The binder covers a surface of strands, connecting loops and one helix face on a DUF5675 family protein from Prevotellaceae. This patch mixes hydrophobic side chains with charged ones and exposed backbone.

Target sequence: MDLELKRIRVRHDTTDGLLQLSNRLICNTAEYTPRCLENGKYEVKIQLDNAQKRVHLLIIRSNGRKAVGEFVAGNGVFKLKSGSIIVGDYVTWGLCIRSERRFNELTEMFVECLKKNEKIFLEIV

Starting minibinder, 71 residues: QFFEGDDVRKAQSKNRVILDGDATPAQKKAFYKMLKKMIKKLKKKIKDSDDDDDDDEGRLLLHQRLLKAFQ

In silico complex, binder last:
């Protein structure tokens, strides 16, 4: 699975983007501009955290061993940790709707992919 | 929020399991077992909570869907 994040608007605090698979739009994205991941290639893995009862969609540098970011559900970019990418549908200026729905759909898609022993890559352009 | 800065391939613990494209059958089984454990704990947390927390119900639904996807 070869995902592409296209950043389409870079503002002082909000960076808007498109998450695509094979040139098909999956969802919109939002990032906190001072804490954006660098352009390049990454791998995506799924972590279950039973202590926090959370699923994490980890973003790891290509050839790296450490998570540098994650896909998240959220409504705004402030207070995001470094390398966080909100998924959802935009209504206006860094506001997302259906973020939890899009996050859940993306998580299910990733589980189906990884269950088949197919790697997930993310290219940030 | 998430596991940062440590080696994700070695970040095994009783509370954390990672799935990737190189997962062995044993690693997939561990992921499945962790999903079942998390579902059980989420059900208990929701039952025992004094507050109505819609986030916990949403997490439970997600984990149940992931478990079904593994079958």
């Amino acid at each position: 699975m070869d995902l592409e994040l296209k950043r389409i608007r870079v503002r002082h605090d909000t960076t808007d983007g498109l998450l695509q698979l094979s040139n098909r739009l999956i969802c919109n994205t939002a990032e906190y501009t001072p804490r954006c991941l660098e352009n390049g290639k990454y791998e995506v893995k799924i972590q279950l955290d039973n202590a926090q009862k959370r699923v994490h969609l980890l973003i790891i540098r290509s050839n790296g061993r450490k998570a540098v970011g994650e896909f998240v559900a959220g409504n705004g970019v402030f207070k995001l940790k470094s390398g966080s990418i909100i998924v959802g549908d935009y209504v206006t200026w860094g506001l997302c709707i259906r973020s939890e729905r899009r996050f859940n759909e993306l998580t299910e898609m990733f589980v189906e992919c990884l269950k088949k022993n197919e790697k997930i890559f993310l290219e940030i352009v | 929020q998430f596991f940062e800065g440590d080696d994700v391939r070695k970040a095994q613990s009783k509370n954390r399991v990672i799935l990737d494209g190189d997962a062995t059958p044993a690693q997939k089984k561990a992921f499945y077992k962790m999903l079942k454990k998390m579902i059980k704990k989420l059900k208990k947390k929701i039952k025992d909570s004094d507050d109505d927390d819609d986030d916990d119900e949403g997490r439970l639904l997600l984990h149940q869907r992931l478990l079904k996807a593994f079958q």

All structures and binding outcomes here are computed, not measured. Each candidate mutates the template, the best binder so far, and its mutations carry forward only if it becomes the new template.

## Candidate 1

Problem: What do p.Phe2Met and p.Glu4Ile in the binder's opening loop do with p.Lys41Asp in its first helix?

Solution: Predicted affinity rises, making this the template. Asp41 forms a salt bridge with target Lys53, plausibly a better match than two neighboring lysines. Met2 trades target His56 for Leu58, and Ile4 makes no steady contact. No mutation can be credited alone.

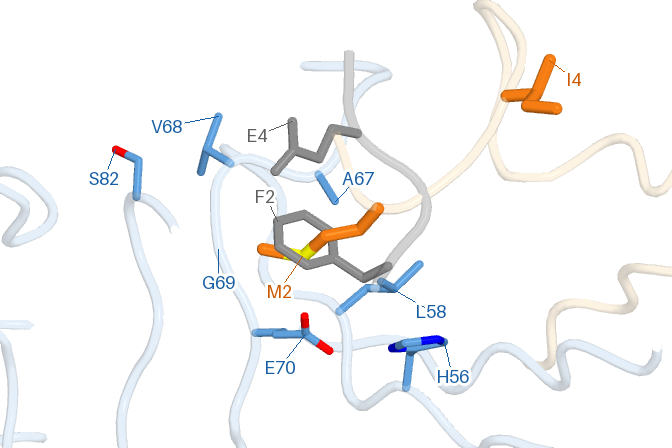
p.Phe2Met and p.Glu4Ile near target His56, Leu58 and Ala67, with old side chains gray, new ones orange and target residues blue. Throughout, dashed lines are the polar contacts of just the one model drawn; the description keeps to bonds found in a majority of the models.

## Candidate 2

Problem: How do the loop mutations p.Phe3Gln and p.Asp20Leu fare?

Solution: The candidate is predicted to bind worse. Gln3 only grazes target Ala67, where phenylalanine packed. Uncharged Leu20 loses the salt bridge to target Lys45, and the loop's bonds to target Asn117 and Lys119 also go.

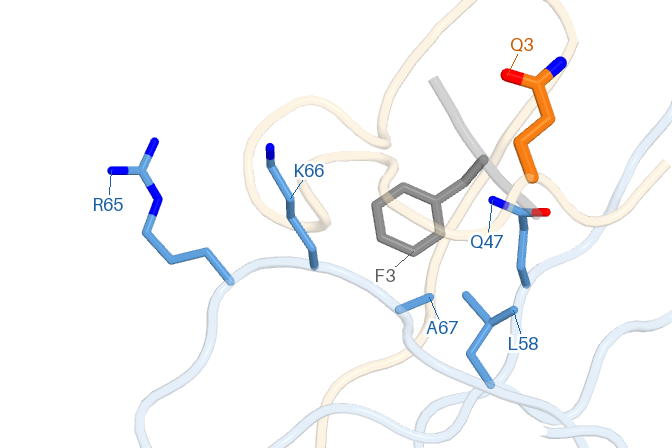
p.Phe3Gln near target Leu58 and Ala67.

## Candidate 3

Problem: What happens with p.Phe3Leu, p.Gly21Asp and, ending the second helix, p.Phe70Lys?

Solution: Predicted affinity falls sharply. The binder cannot be placed reliably, so contacts offer no explanation. In the template, Gly21's backbone bonds to target Asn117, and Phe70 rests on target Val111 and Lys115, where another positive charge might be unwelcome.

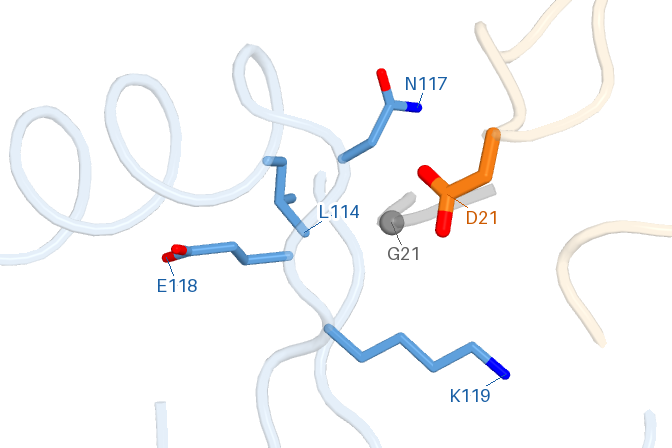
p.Gly21Asp, overlaid on the template's pose, near target Asn117 and Glu118.

## Candidate 4

Problem: What about p.Leu19Ile in the binder's strand, with p.Phe31Ser and p.Leu62Ile in its helices?

Solution: The modelled interface deteriorates badly. Phe31 covered target Ile46 and Leu48, whereas small, polar serine hardly reaches Leu48, a likely cost. Ile19 keeps its backbone pairing and adds packing, while Ile62 loses target Val55.

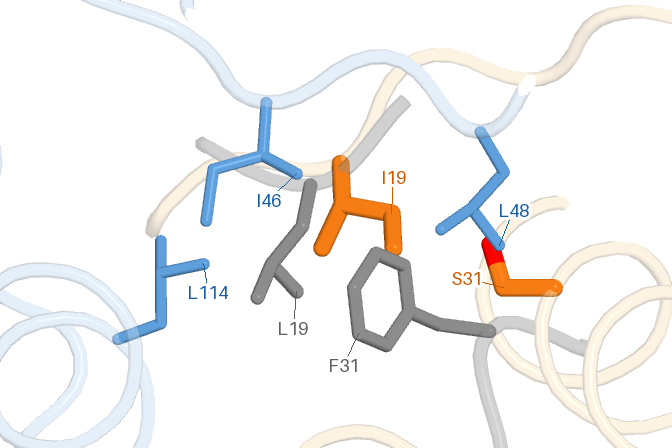
p.Leu19Ile and p.Phe31Ser near target Ile46, Leu48 and Leu114.

## Candidate 5

Problem: How does the second helix respond to p.Arg65Gly and p.Ala69Met?

Solution: Predicted affinity holds roughly level. Removing binder Arg65 breaks a salt bridge with target Glu108, while the longer Met69 reaches target Glu108, Val111 and Glu112. Loss and gain may cancel.

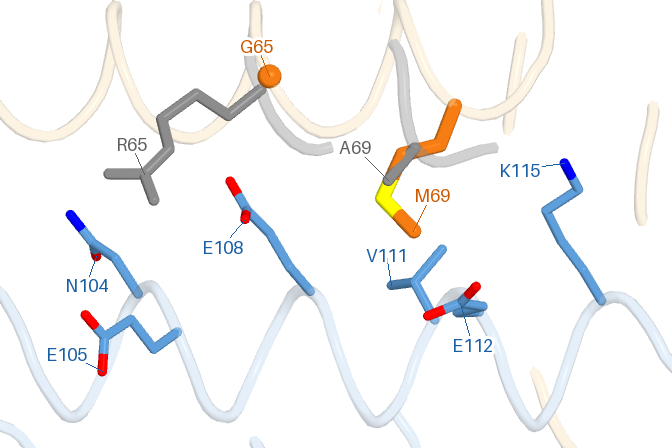
p.Arg65Gly and p.Ala69Met near target Glu108, Val111 and Glu112.

## Candidate 6

Problem: What follows from p.Phe31His and p.Leu62Phe?

Solution: This is a much poorer predicted binder. Histidine, a more polar ring, loses target Ile46 and only brushes Leu48. Phe62 exchanges target Val55 for Thr107. As in candidate 4, both positions change, so their effects cannot be separated.

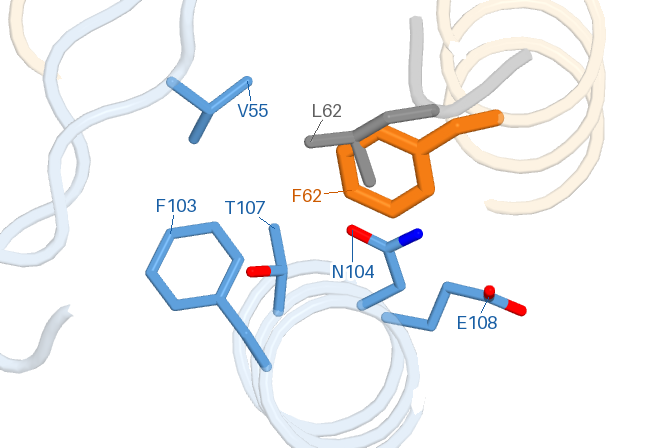
p.Leu62Phe near target Val55, Asn104 and Thr107.

## Candidate 7

Problem: How do the helix mutations p.Met34Lys, p.Leu42Gly and p.Leu66Phe fare?

Solution: The combination is computed to be strongly unfavorable. Lys34 keeps target Leu48 but loses Asn50, and Gly42 gives up target Lys53. Phe66 retains leucine's partners. Lost packing and glycine's tendency to loosen helices are plausible causes.

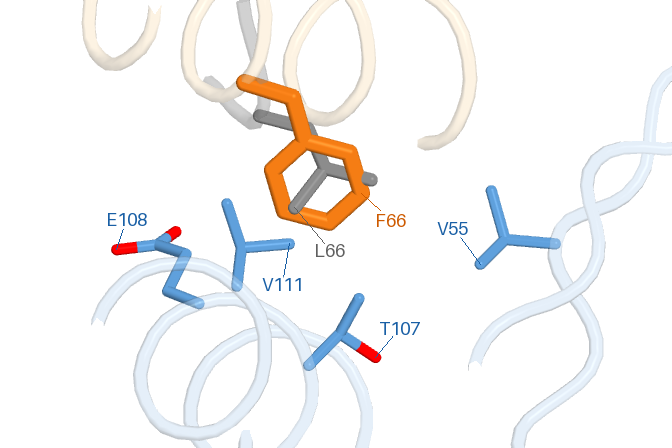
p.Leu66Phe near target Val55, Thr107 and Glu108.

## Candidate 8

Problem: What do three helix tyrosines, p.Lys28Tyr, p.Leu35Tyr and p.Phe70Tyr, do?

Solution: Predicted affinity falls steeply. Tyr28 shifts a hydrogen bond from the target's Lys115 backbone to Leu114, Tyr35 stays on target Leu48, and Tyr70 loses target Val111. Binder Gly21 and Ala23 both release target Asn117, suggesting that added bulk displaces their loop.

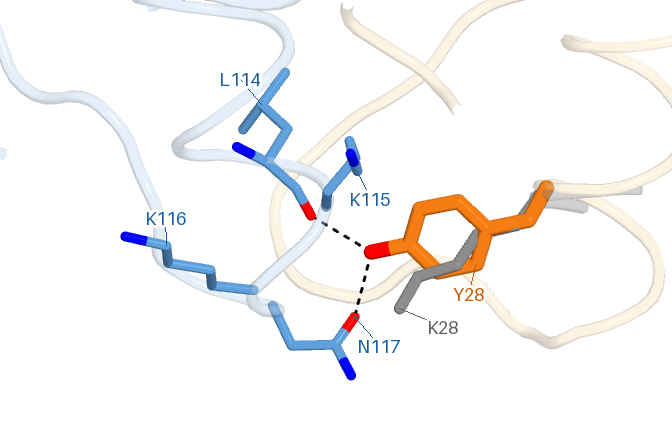
p.Lys28Tyr near target Leu114, Lys115 and Asn117.

## Candidate 9

Problem: What comes of the loop mutations p.Arg9Lys and p.Gly21Leu?

Solution: The candidate is predicted to bind far worse. Lys9 sits near the like charge of target Arg65. Leu21 packs on target Asn117, Glu118 and Lys119, but backbone bonds from binder positions 21 and 23 to Asn117 vanish, as do Lys28's contacts with target Lys115. Leucine may be too large here.

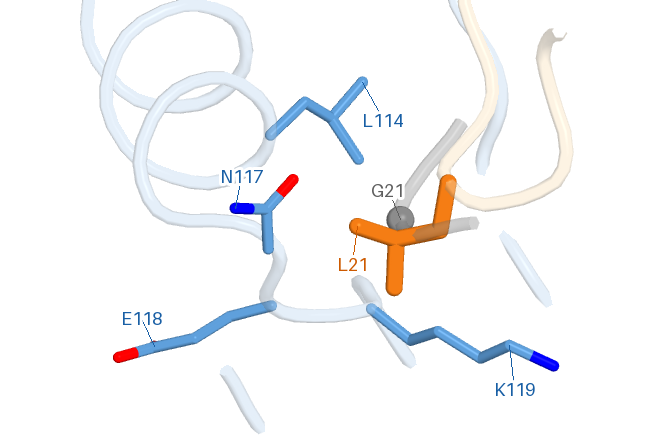
p.Gly21Leu near target Asn117, Glu118 and Lys119.

## Candidate 10

Problem: How do p.Leu62Val, p.His63Tyr and p.Phe70Leu affect the second helix?

Solution: The modelled interface is about as good as before. Val62 loses target Val55 and Leu70 loses target Lys115, while Tyr63 gains packing and a hydrogen bond at target Lys53. Tolerating this change at 62 points toward Phe31 in candidates 4 and 6, without proving it.

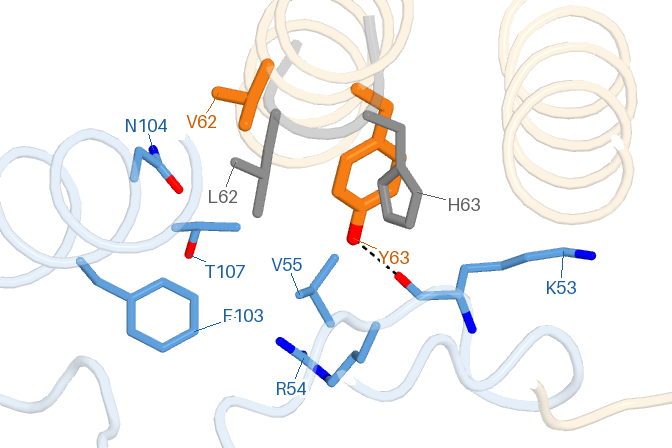
p.Leu62Val and p.His63Tyr near target Lys53, Val55 and Asn104.

## Candidate 11

Problem: What happens with p.Ala69Ile and p.Phe70Met at that helix's end?

Solution: The modelled interface improves, and this becomes the template. Ile69 keeps alanine's backbone bond to target Lys115 and adds packing on target Glu108, Val111 and Glu112. Met70 preserves phenylalanine's contacts. Fuller coverage of the target helix probably helps, though neither mutation is tested alone.

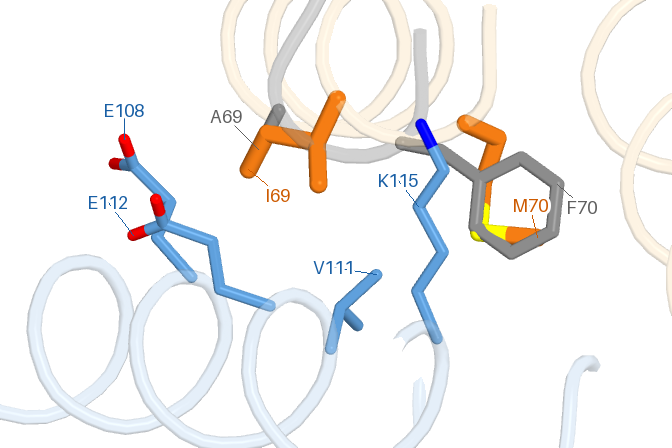
p.Ala69Ile and p.Phe70Met near target Glu108, Val111, Glu112 and Lys115.

## Candidate 12

Problem: What about p.Ile18Val in the strand and p.Asp54Glu in the second helix?

Solution: Predicted affinity barely moves. Valine, branched like isoleucine and well suited to strands, still packs on target Lys45 and Gln47. Binder position 54 has no steady contact either way.

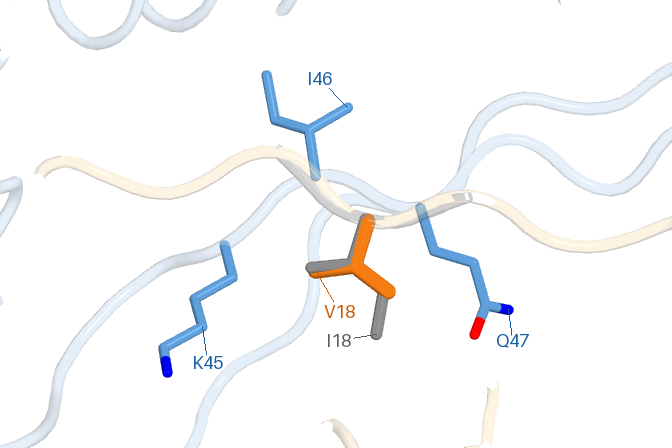
p.Ile18Val near target Lys45 and Gln47.

## Candidate 13

Problem: How does p.Ile18Val fare with the second-helix mutation p.Gly58Arg?

Solution: The pair is computed to be about neutral. Val18 again keeps its partners. Arg58 forms a salt bridge with target Glu100, which glycine scarcely reached; water may compete too well for these charges to yield a gain.

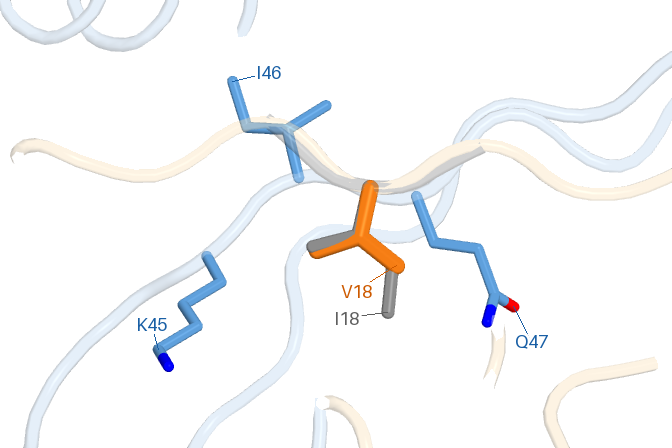
p.Ile18Val beside target Lys45, Ile46 and Gln47.

## Candidate 14

Problem: What do p.Asp20Ser and p.Asp22Glu do alongside p.Arg59Met in the second helix?

Solution: Predicted binding stays similar. Ser20 loses the salt bridge to target Lys45, while Glu22 preserves the one to target Lys119. Met59 removes a positive charge near target Arg54, possibly offsetting the loss.

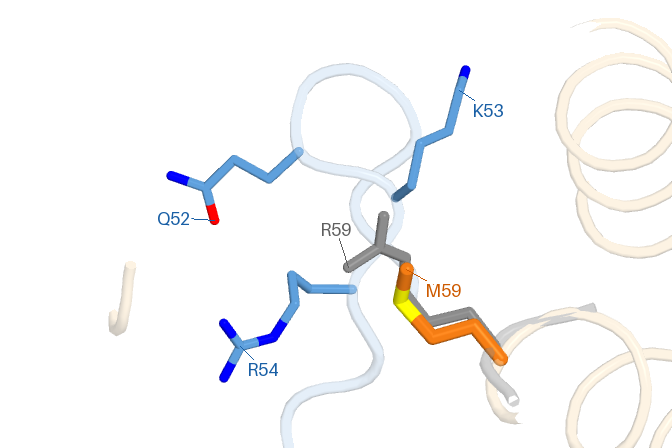
p.Arg59Met near target Lys53 and Arg54.

## Candidate 15

Problem: What follows from the loop mutations p.Asp6Glu and p.Gly21Ala?

Solution: Predicted affinity is little changed. Glu6 loses a backbone bond to target Ala67, and binder Asp22 loses its salt bridge. Unlike leucine, Ala21 keeps the backbone bond to target Asn117 while touching Glu118 and Lys119, suggesting room for a methyl group.

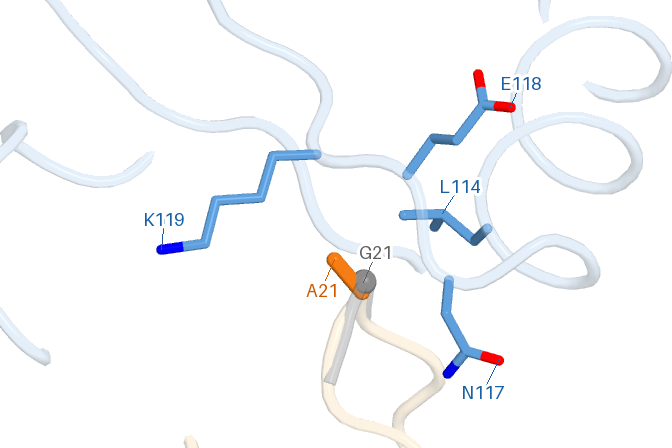
p.Gly21Ala near target Asn117, Glu118 and Lys119.

## Candidate 16

Problem: How does p.Phe3Val combine with p.Asp20Ser and p.Asp22Glu?

Solution: This is a comparable predicted binder. In the current template Phe3 packs on target Gln47, Asp49, His56 and Leu58; smaller valine keeps the last two. Glu22 holds its salt bridge, and the one lost at binder position 20 appears dispensable.

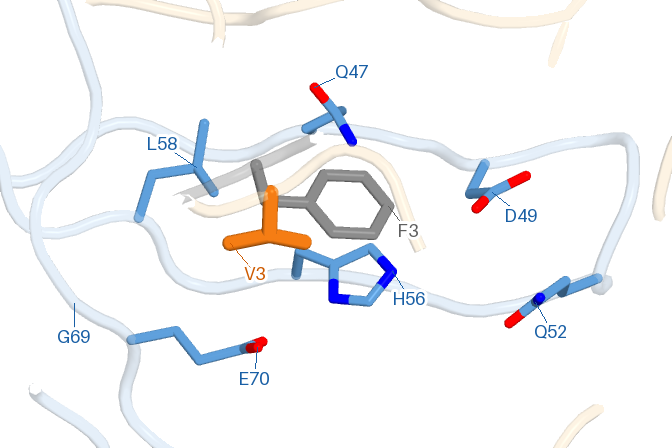
p.Phe3Val near target Gln47, Asp49, His56 and Leu58.

## Candidate 17

Problem: And p.Phe3Val with only p.Asp22Glu?

Solution: The effect is again computed to be neutral. Glu22 still pairs with target Lys119, and restoring Asp20 brings no clear benefit. Val3 now merely skims target Gln47 and Ala67 while binder Gln1 and Met2 gain contacts, suggesting an adaptable loop.

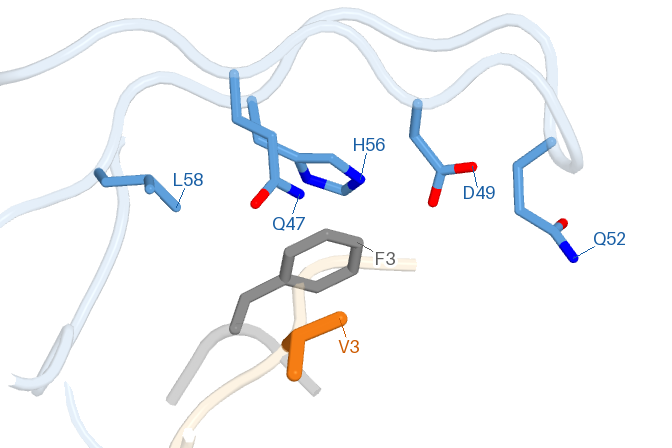
p.Phe3Val near target Gln47, His56 and Leu58.

## Candidate 18

Problem: What do p.Ile18Leu, p.Leu66Met and p.Ile69Met do?

Solution: Predicted affinity stays about level. Leu18 and Met69 retain their partners, and Met66 trades target Glu108 for Val55. These sites seem to accept similar nonpolar side chains.

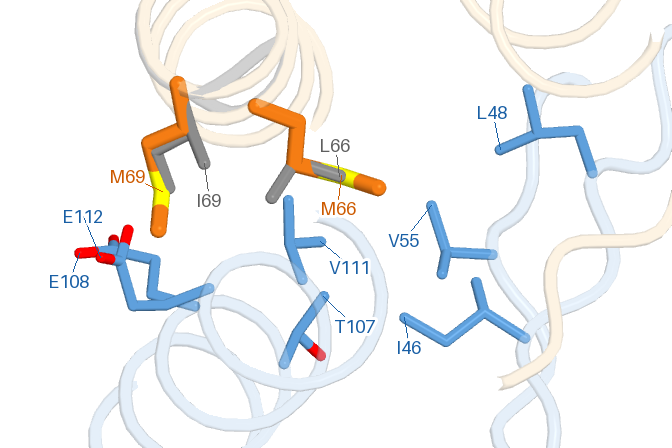
p.Leu66Met and p.Ile69Met near target Val55, Thr107 and Val111.

## Candidate 19

Problem: How does the strand respond to p.Arg16Pro and p.Leu19Val?

Solution: The candidate is predicted to bind about equally well. Pro16 largely leaves target Gln47, and binder Asn15 loses target Asn50. Val19 still pairs with the target's Ile46 backbone and packs on Leu114, perhaps preserving the strand's hold.

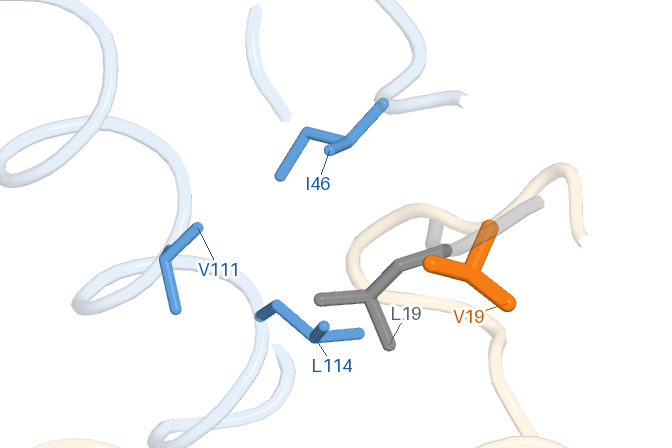
p.Leu19Val near target Ile46 and Leu114.

## What the predictions favor

Candidate 11 is the best predicted binder overall, carrying p.Phe2Met, p.Glu4Ile, p.Lys41Asp, p.Ala69Ile and p.Phe70Met.

Final sequence: QMFIGDDVRKAQSKNRVILDGDATPAQKKAFYKMLKKMIKDLKKKIKDSDDDDDDDEGRLLLHQRLLKIMQ

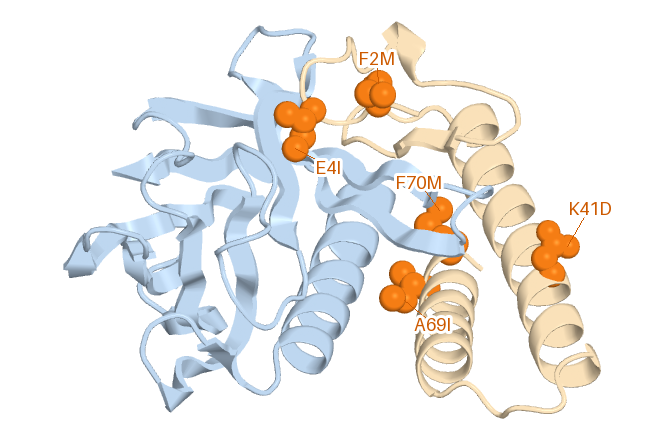
The final complex, with the target pale blue, the binder pale orange and side chains changed from the start as orange spheres.

The predictions favor a binder strand that pairs through positions 17 and 19 with the backbone of target Leu48 and Ile46, with binder Phe31, Met34, Leu35 and Met38 covering that hydrophobic patch. They also favor nonpolar side chains at binder positions 66, 69 and 70 around target Val111, and an acid at 41 facing target Lys53. Glycine or alanine at binder position 21, together with Lys28, preserves the hydrogen bonds to target Asn117. The salt bridges from binder positions 20 and 58 appear optional.

Since every mutation came in a group, the warnings are inferences: avoid polar replacements for binder Phe31, anything much larger than alanine at 21, glycine at 42, and tyrosines together at 28, 35 and 70.